# Designing a nanobody against a ParE toxin: a worked example

## The target and its site

The target is a plasmid stabilization system protein, ParE, from Micrococcales; the sequence used may be only one domain of it. ParE proteins are the toxin halves of bacterial toxin-antitoxin pairs, which help plasmids persist in dividing cells.

Target sequence: MTLRVGFHPDAVRELDDAIQWYDQGGQLRGARFRTDVNRVIDRLLEWPESAETIPDAPAGRVFRHAKVPHSHYRLVYYLTDEAVKIVAIAHERRMPLYWSGRD

The binder is a nanobody, a single antibody domain that contacts its target mainly through three loops, CDR1, CDR2 and CDR3. Residues in both chains are numbered sequentially from the first one shown, not by an antibody scheme.

Starting binder sequence: QVQLQESGGGLVQAGGSLRLSCAASGSILIIYTMGWYRQAPGKQRELVAAITYTGRTKYANSVKGRFTISRDNAANTVYLQMNSLKPEDTAVYYCNVSVISSRGGPGEYWGQGTQVTVSS

The predicted pose of the binder on its target:
């Protein structure tokens, strides 16, 4: 466990919003979504470069996205020497690169 | 707004066992890492054991084979089973969690500590 997890404030809000949305479909759906997000984070901490790169993203960083299984969301992140930096919990229907101004 | 409640410490004879627990509550979206640290008088706080959400574990060399960390994800609770205790294990044990909080975002939280004393 050498890398830390960072979350942009907008990504925290998006995570909270997604959890609340799935909770409206029942306790099991929200709990399942939390489990799947955690599993993706664990995979990224072990295999930071495993997710697909995002073409046409802002210069100077390599952004990647990892699908949260059984959901309409992806974790969008970049890597530093010390952390997996999550910039979005992006719904698949949002405009491409809407998060591109986040650091 | 994340609260940690530790329990299970106390006085035990060498060779004995104790089980520590730590439950996390409050404004938590995700808890991805939980663990235990300890600090003996005059020494620096050191990692004892850590566990990820999916069950990957890490142990200090001094406790490997004697201590077992586990977690109950539904209850947001981490446990430390301590077997074959030695006087050298005497310390204050602190629960540590890495979370994503709905109010504070990513953060690390510490319990208040529980004393473990192993007599010879």
């Amino acid at each position: 466990m050498t890398l830390r997890v960072g979350f942009h404030p907008d990504a925290v809000r998006e995570l909270d919003d997604a959890i609340q949305w799935y909770d409206q479909g029942g306790q099991l759906r929200g709990a399942r979504f939390r489990t799947d997000v955690n599993r993706v984070i664990d995979r990224l901490l072990e295999w930071p470069e495993s997710a697909e790169t995002i073409p046409d993203a802002p210069a100077g960083r390599v952004f990647r996205h990892a699908k949260v299984p059984h959901s309409h969301y992806r974790l969008v992140y970049y890597l530093t020497d010390e952390a997996v930096k999550i910039v979005a919990i992006a719904h698949e229907r949002r405009m491409p690169l809407y998060w591109s101004g986040r650091d | 707004q994340v609260q940690l409640q530790e329990s299970g410490g106390g006085l035990v004879q060498a060779g004995g066992s104790l089980r520590l627990s730590c439950a996390a509550s409050g404004s938590i979206l995700i808890i991805y890492t939980m663990g235990w640290y300890r600090q003996a008088p005059g020494k620096q706080r050191e990692l004892v054991a850590a566990i990820t959400y999916t069950g990957r574990t890490k142990y200090a060399n001094s406790v490997k084979g004697r201590f077992t960390i586990s977690r109950d994800n539904a209850a947001n609770t981490v446990y430390l089973q301590m077997n074959s205790l030695k006087p050298e294990d005497t310390a204050v044990y602190y629960c540590n969690v890495s979370v994503i909080s709905s109010r504070g975002g990513p953060g690390e939280y510490w319990g208040q500590g529980t004393q473990v004393t192993v007599s010879s």

The site combines a helical surface with the edge of a strand. The helices supply greasy residues (V12, L15, I19, V37, I41), polar N38 and T35, acidic D16, D42 and E46, and basic R34 and R39. The strand adds R4, V5 and F7, and M1 and L3 lie in a loop nearby. A binder therefore meets oily patches ringed by charges of both signs.

In the starting model, the binder's CDR1 residues L29 and I30 covered the target's L15 and its neighbors, while Y32 touched V5. In CDR2, T52 met M1, Y53 reached T35 and N38, T54 engaged D42, and R56 formed a salt bridge with the target's E46. In CDR3, I100 and P106 lay against F7. All of this is computed: the structures and the outcomes below are predictions, and nobody has measured whether any of these designs binds.

## CDR3 beside R4, CDR2 beside D42

Round 1 made the mutation S98R in CDR3. It was expected to enhance affinity, and the new sequence became the best design so far. The binder's S98 had made no steady contact with the target, whereas R98 lay against the target's R4. Two positive charges close together should not help, so charge does not account for the gain; the longer side chain's extra contact may contribute. Elsewhere, the binder's Y32 gained a side-chain hydrogen bond to the backbone of V5, and I100 lost its contact with V12.

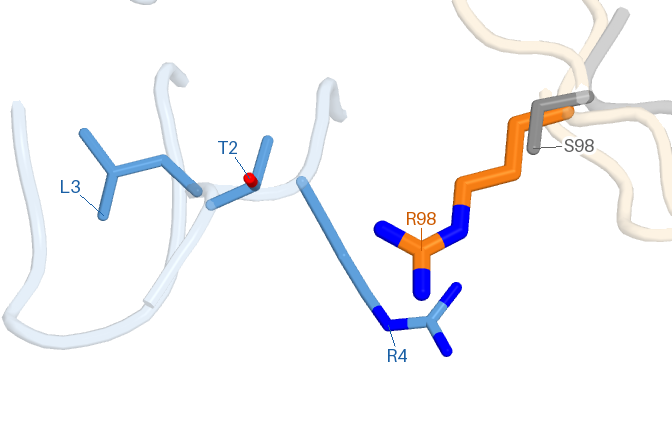
S98R, with the old side chain in gray, the new one in orange and the target's T2, L3 and R4 in blue. Each close-up shows one of several predicted models, with close polar atoms joined by dashes; the text counts only contacts that most of the models share.

Round 2 took that design and made the mutation T54S in CDR2. The change underperformed in silico, and T54 was kept. The binder's threonine had touched the target's R39 and D42 and had bonded to D42 through both its backbone and its side chain. Serine kept only the side-chain hydrogen bond. Serine lacks threonine's methyl group, and that smaller surface probably explains part of the lost contact.

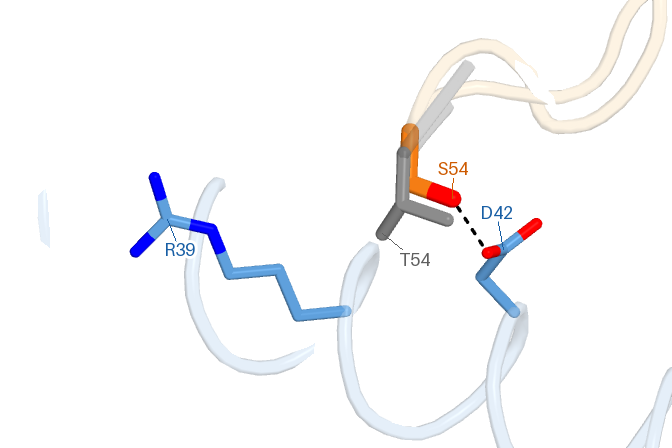
T54S beside the target's R39 and D42.

Round 3 returned to CDR3 with R98V. The predicted effect was strongly negative, so R98 stayed. The arginine had been lying along the target's R4, despite the matching charge. With valine there, the model no longer gave a trustworthy placement of the residue against the target, so the contacts cannot say what went wrong.

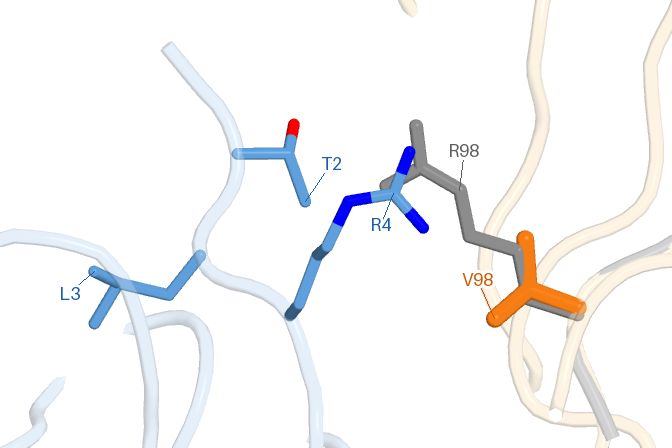
R98V, with the variant laid onto the earlier design's pose, near the target's T2, L3 and R4.

Round 4 tested T54F, again on the best design so far. It was expected to reduce affinity by a wide margin, and T54 remained. The phenylalanine actually touched more of the target, reaching T35 and N38 as well as R39 and D42, and its backbone still bonded to D42. What vanished was the side-chain hydrogen bond to D42, which a phenylalanine ring cannot form. That loss beside an acidic residue is a likely reason, and it shows that more contact is not always better.

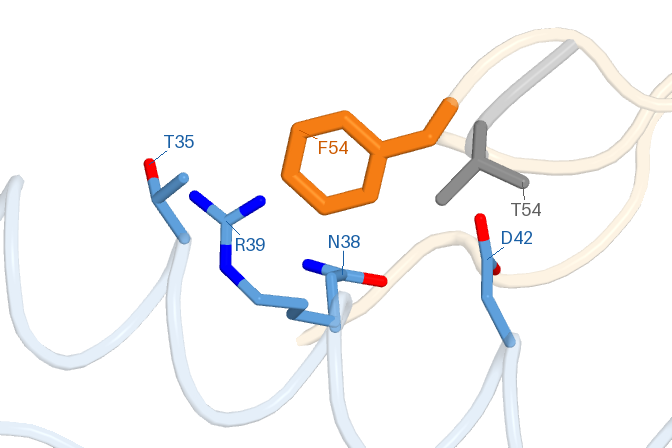
T54F, with the target's T35, N38, R39 and D42.

## CDR2 over M1, T35 and N38

Round 5 changed two neighbors in CDR2 at once, T52V and Y53F. Together they outperformed the previous design in silico, and both were carried forward. The binder's T52 had touched D42 and hydrogen-bonded to it; V52 gave up that bond but contacted both M1 and D42. Y53 had lain against T35, N38 and R39, with a hydrogen bond to T35. F53 kept the same three neighbors without that bond, while its backbone gained one to D42. Less polar side chains may suit the oily part of this surface, although the pair alone cannot show which mutation mattered.

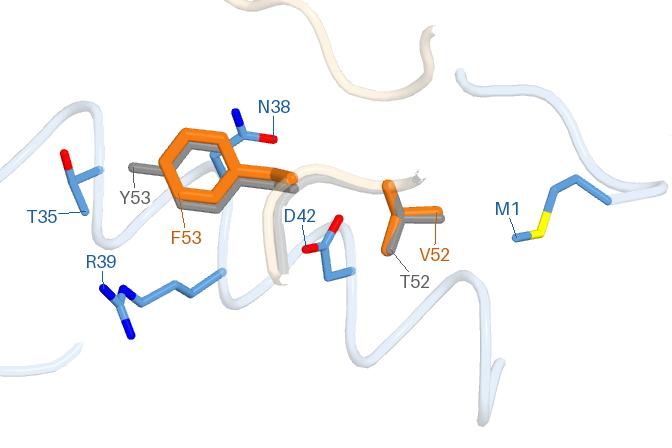
Y53F and T52V, with the target's M1, T35, N38, R39 and D42.

## CDR1, CDR3 and the helix carrying D16

Round 6 paired I30L in CDR1 with S102R in CDR3. The predicted effect was close to nil, and the best design so far was left unchanged. The binder's I30 had lain against the target's V37; L30 leaned on N38 and I41 instead. S102 had made only marginal contact with V12 and D16, while R102 formed a salt bridge with D16. Leucine and isoleucine are similar in size and greasiness, which fits a small effect at position 30.

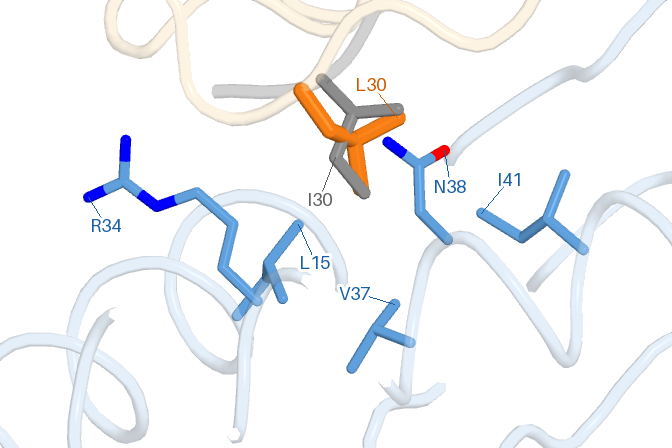
I30L, with the target's L15, R34, V37, N38 and I41.

Round 7 joined T54S to S102R. This combination, too, performed about as well in silico as the design it came from, and neither mutation was adopted. S54 kept both its backbone and side-chain hydrogen bonds to D42, losing only surface contact with that residue, and R102 again paired with D16. In Round 2 serine had lost the backbone bond; keeping it here may be why the swap looked milder, though the second mutation clouds the comparison.

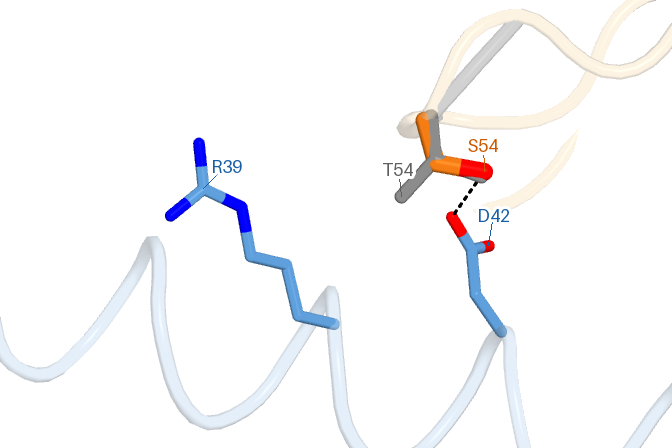
T54S beside the target's R39 and D42.

Round 8 combined A50L with F53H, both in CDR2. The pair was expected to reduce affinity severely, and A50 and F53 were retained. Position 50 sat at the margin of the interface, grazing M1 before and after. H53 held on to N38, adding a hydrogen bond there, but lost T35, R39 and the backbone bond to D42. Histidine is more polar than phenylalanine and may cover this patch less well, but the two mutations were not separated.

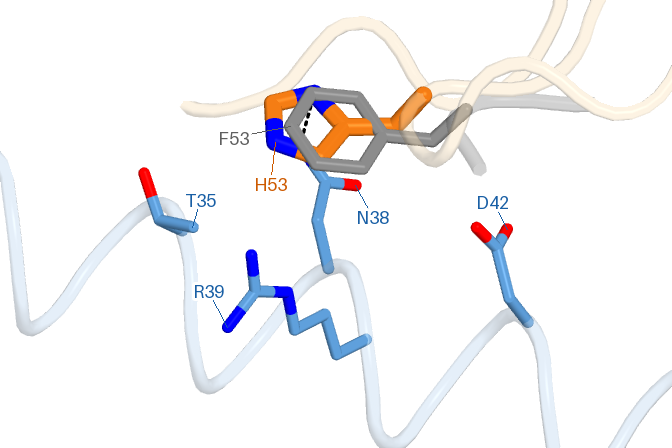
F53H, with the target's T35, N38, R39 and D42.

Round 9 made S102R by itself. In silico it was neither better nor worse to any clear degree, and S102 stayed. The arginine formed its salt bridge with the target's D16 once more, and P106 of the binder gained contacts with G6 and F7. Opposite charges should attract, yet the prediction showed no net benefit, and the contacts do not reveal what offset it. The result also helps in reading the earlier pair: with S102R neutral alone, I30L probably had little effect as well.

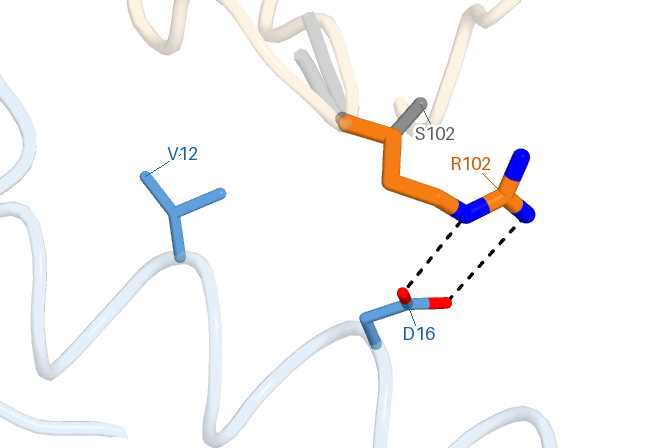
S102R, with the target's V12 and D16.

## The F7 contact and the rim of CDR2

Round 10 introduced I100V in CDR3. The shorter side chain was expected to reduce affinity, so I100 was kept. The binder's isoleucine had covered the target's V5 and F7; valine kept F7, lost V5 and picked up V12. Valine is smaller by one carbon, and less greasy surface against the strand is a plausible cause. In CDR1, I31 also lost a backbone hydrogen bond to N38.

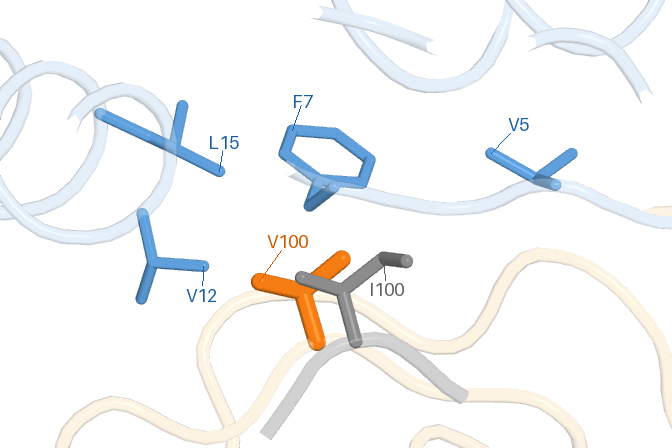
I100V, with the target's V5, F7, V12 and L15.

Round 11 put threonine back at position 52, as V52T, together with S102R. The pair underperformed in silico, and V52 remained. T52 recovered a hydrogen bond to D42 but lost the contact with M1, while R102 paired with D16 as before and also sat near the like-charged R34. Since S102R alone had been neutral, the drop points toward V52T. Threonine is more polar than valine, which may suit M1 less.

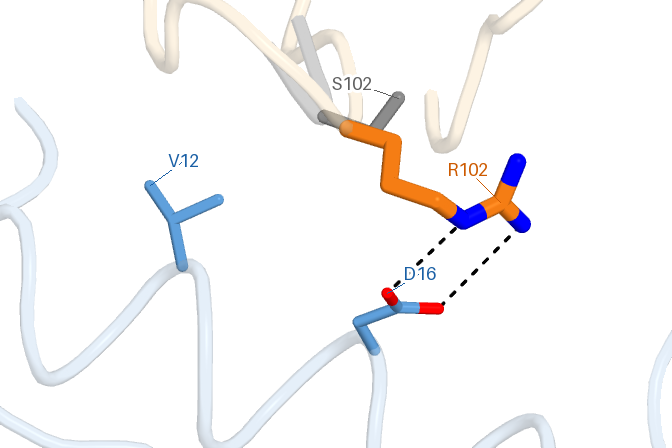
S102R, with the target's V12 and D16.

Round 12 tried F53Y with R56N in CDR2. The predicted effect was negative, and neither mutation was kept. Y53 still lay against T35 and N38 but lost R39 and the backbone bond to D42. The binder's R56 had held a salt bridge with the target's E46; N56 only grazed that residue. Asparagine carries no charge to pair with E46, a likely contributor, but the cost cannot be divided between the two mutations.

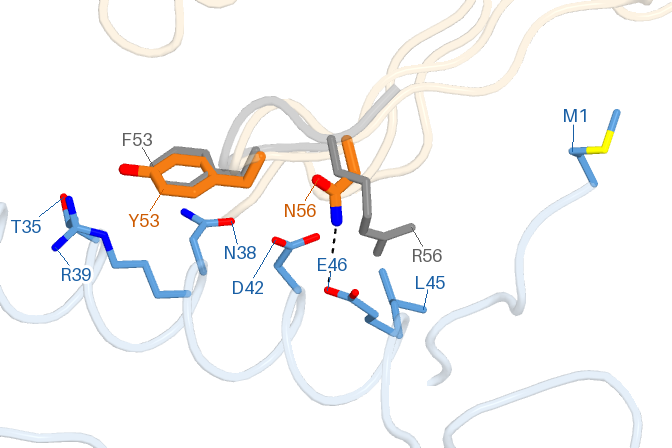
F53Y and R56N, with the target's M1, T35, N38, R39, D42, L45 and E46.

## Y32, R56 and their neighbors

Round 13 replaced the CDR1 tyrosine in the mutation Y32S. The model expected a large fall in affinity, and Y32 was retained. The tyrosine had touched the target's R4, V5 and I41 and hydrogen-bonded through its side chain to the backbone of V5. S32 had only a faint contact with N38. A small side chain cannot replace the broad aromatic surface of tyrosine, which probably explains much of the loss.

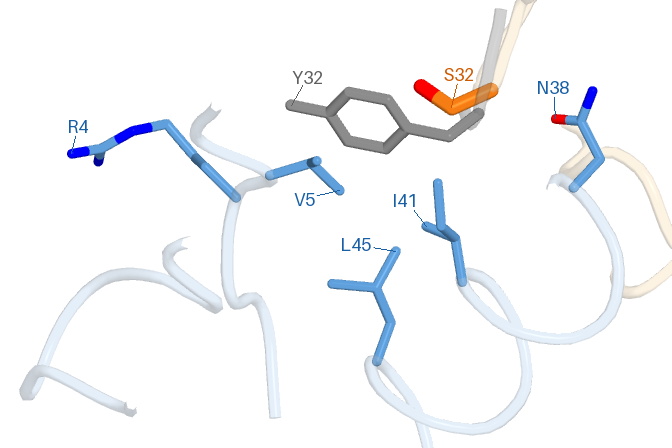
Y32S, with the target's R4, V5, N38, I41 and L45.

Round 14 reversed a charge in CDR2 with R56E. It underperformed badly in silico, leaving R56 in place. The arginine's salt bridge with the target's E46 had no counterpart in the variant, whose residue 56 could not be placed with any confidence. A glutamate facing a glutamate would be expected to repel, which fits the outcome even without a reliable picture of the contacts.

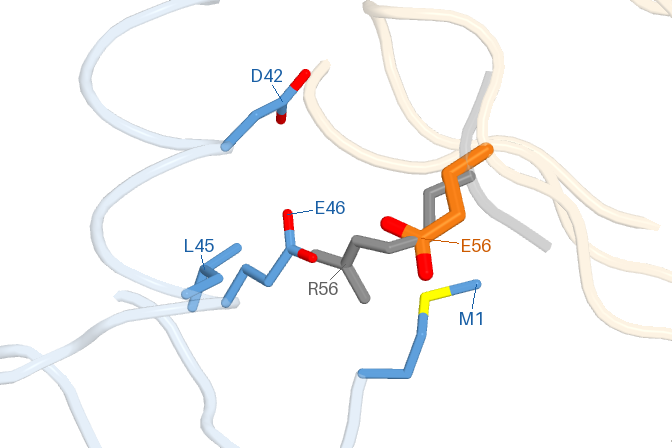
R56E, with the target's M1, D42, L45 and E46.

Round 15 paired I30F in CDR1 with R56N in CDR2. A marked loss of affinity was predicted, and the best design so far stood. Before the change, I30 lay against V37 and R56 bridged to E46. Neither new residue could be positioned reliably, so the model offers no contacts to explain the fall. Losing the arginine's charge may have contributed, but the share due to the phenylalanine is unknown.

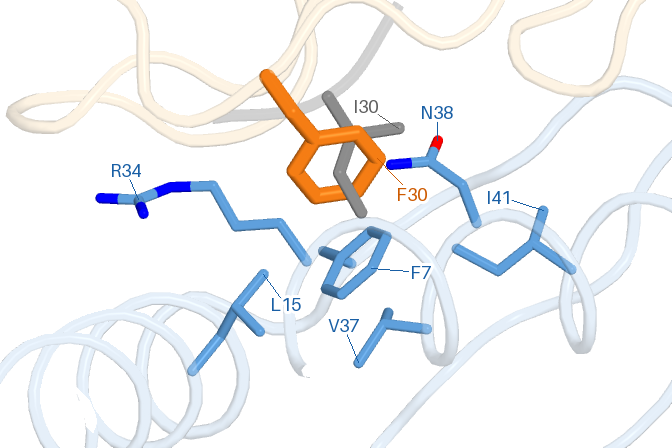
I30F, with the target's F7, L15, R34, V37, N38 and I41.

Round 16 made Y32F and V52N together. The predicted effect was strongly negative, and both positions kept their earlier residues. F32 still touched V5 and I41 but lost R4 and the hydrogen bond to the backbone of V5. N52 kept D42 and lost M1. The binder's T54 also lost its side-chain hydrogen bond to D42. Phenylalanine lacks tyrosine's hydroxyl and asparagine is more polar than valine, so either change could have hurt; the round does not separate them.

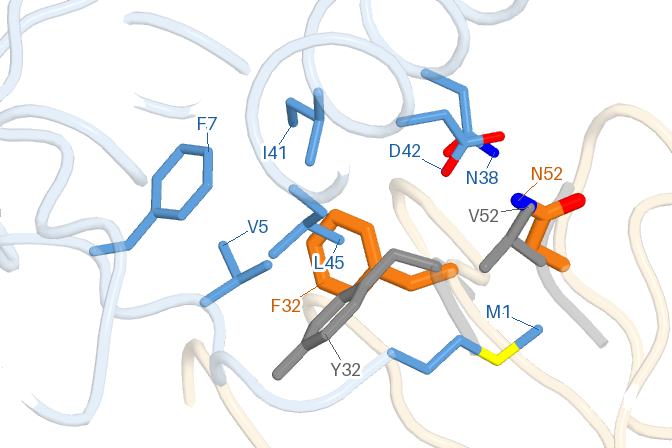
Y32F and V52N, with the target's M1, V5, F7, N38, I41, D42 and L45.

Round 17 combined T54I in CDR2 with S102F in CDR3. In silico the pair fell far short of the design it modified, and neither mutation went forward. I54 kept its contact with D42 and the backbone hydrogen bond, but not the one made by threonine's side chain. F102 lay against the target's D16. As with phenylalanine earlier, isoleucine cannot supply that side-chain bond, a probable handicap, though the contribution of F102 remains open.

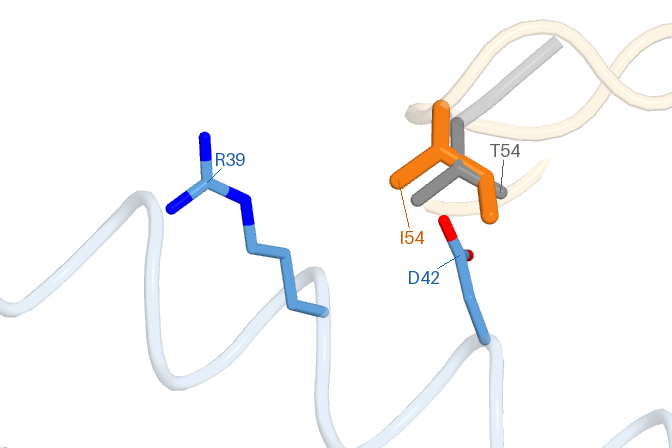
T54I beside the target's R39 and D42.

Round 18 revisited R98V, now with V52 and F53 in the background. Again a large drop in affinity was predicted, and R98 was kept. This time the valine could be placed, touching the target's R34 instead of R4, but the whole binder had shifted. Y32 lost its hydrogen bond to V5, V52 lost M1, and I31 lost its backbone bond to N38. Valine's shorter side chain may be unable to replace the arginine's contact with R4.

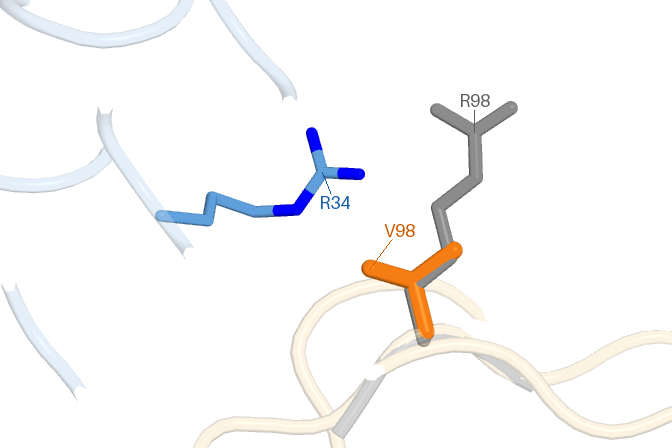
R98V, with the old binder laid onto the new pose, near the target's R34.

Round 19 changed L29N in CDR1 and R56Y in CDR2. Together they were expected to reduce affinity sharply, and neither was accepted. L29 had covered L15 and D16 while its backbone bonded to R34, and R56 had bridged to the target's E46. Neither replacement could be placed dependably. Asparagine is polar where leucine was greasy, and tyrosine lacks arginine's positive charge; both are reasonable suspects, but they were tested only as a pair.

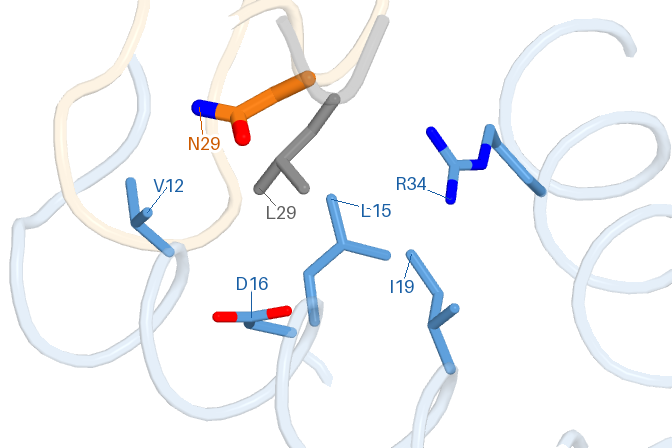
L29N, with the variant laid onto the earlier design's pose, near the target's V12, L15, D16, I19 and R34.

## The finished design

The overall best was the design from Round 5, which differs from the start by S98R, T52V and Y53F. It is predicted to bind far better than the starting nanobody.

Final binder sequence: QVQLQESGGGLVQAGGSLRLSCAASGSILIIYTMGWYRQAPGKQRELVAAIVFTGRTKYANSVKGRFTISRDNAANTVYLQMNSLKPEDTAVYYCNVRVISSRGGPGEYWGQGTQVTVSS

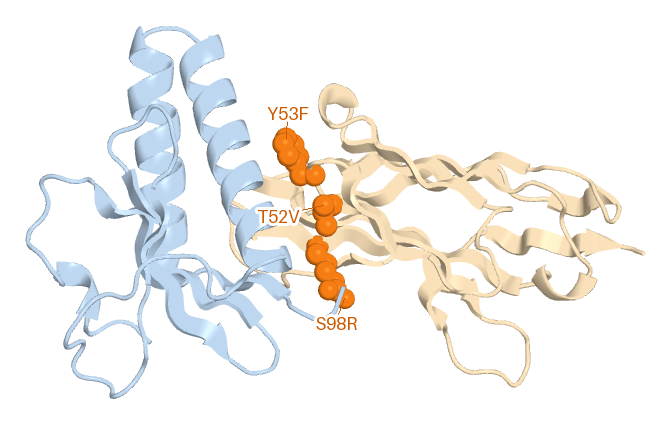
The whole final complex, with the target in pale blue, the binder in pale orange and the side chains that differ from the start as orange spheres.

## What this target wants from a binder

The predictions favor a binder that matches greasy surface to the target's oily patches and places charge or hydrogen bonds where the target offers a partner. Along the strand, Y32 is the clearest anchor: serine there was very costly, and phenylalanine also did badly, though only alongside V52N. Isoleucine was preferred to valine at position 100, against V5 and F7. Arginine at position 98 outperformed serine once and valine in two backgrounds, even though it sits near the like-charged R4, so the local charge alone would have been a poor guide.

On the helical side, the predictions favor a side chain at position 54 that can hydrogen-bond to D42. Threonine did best overall, serine ranged from worse to roughly equal, and phenylalanine was much worse; isoleucine also fared badly, but in a pair. Position 56 calls for a positive charge facing the target's E46. Glutamate was heavily penalized, while asparagine and tyrosine appeared only in losing pairs.

Next to M1, valine at position 52 looks better than threonine, and asparagine did poorly in combination. Phenylalanine at position 53 belongs to the best design, but its own share was never isolated, nor was the cost of tyrosine or histidine there. In CDR1, leucine and isoleucine seem interchangeable at position 30, while the cases against phenylalanine there and asparagine at position 29 rest on paired mutations. At position 102, adding a salt bridge to D16 brought no clear predicted gain.

The main things to avoid, then, are a negative charge facing E46, a side chain without hydrogen-bonding ability beside D42, and a small residue in place of Y32. Counting contacts is not enough: some variants gained them and were still predicted to bind less well.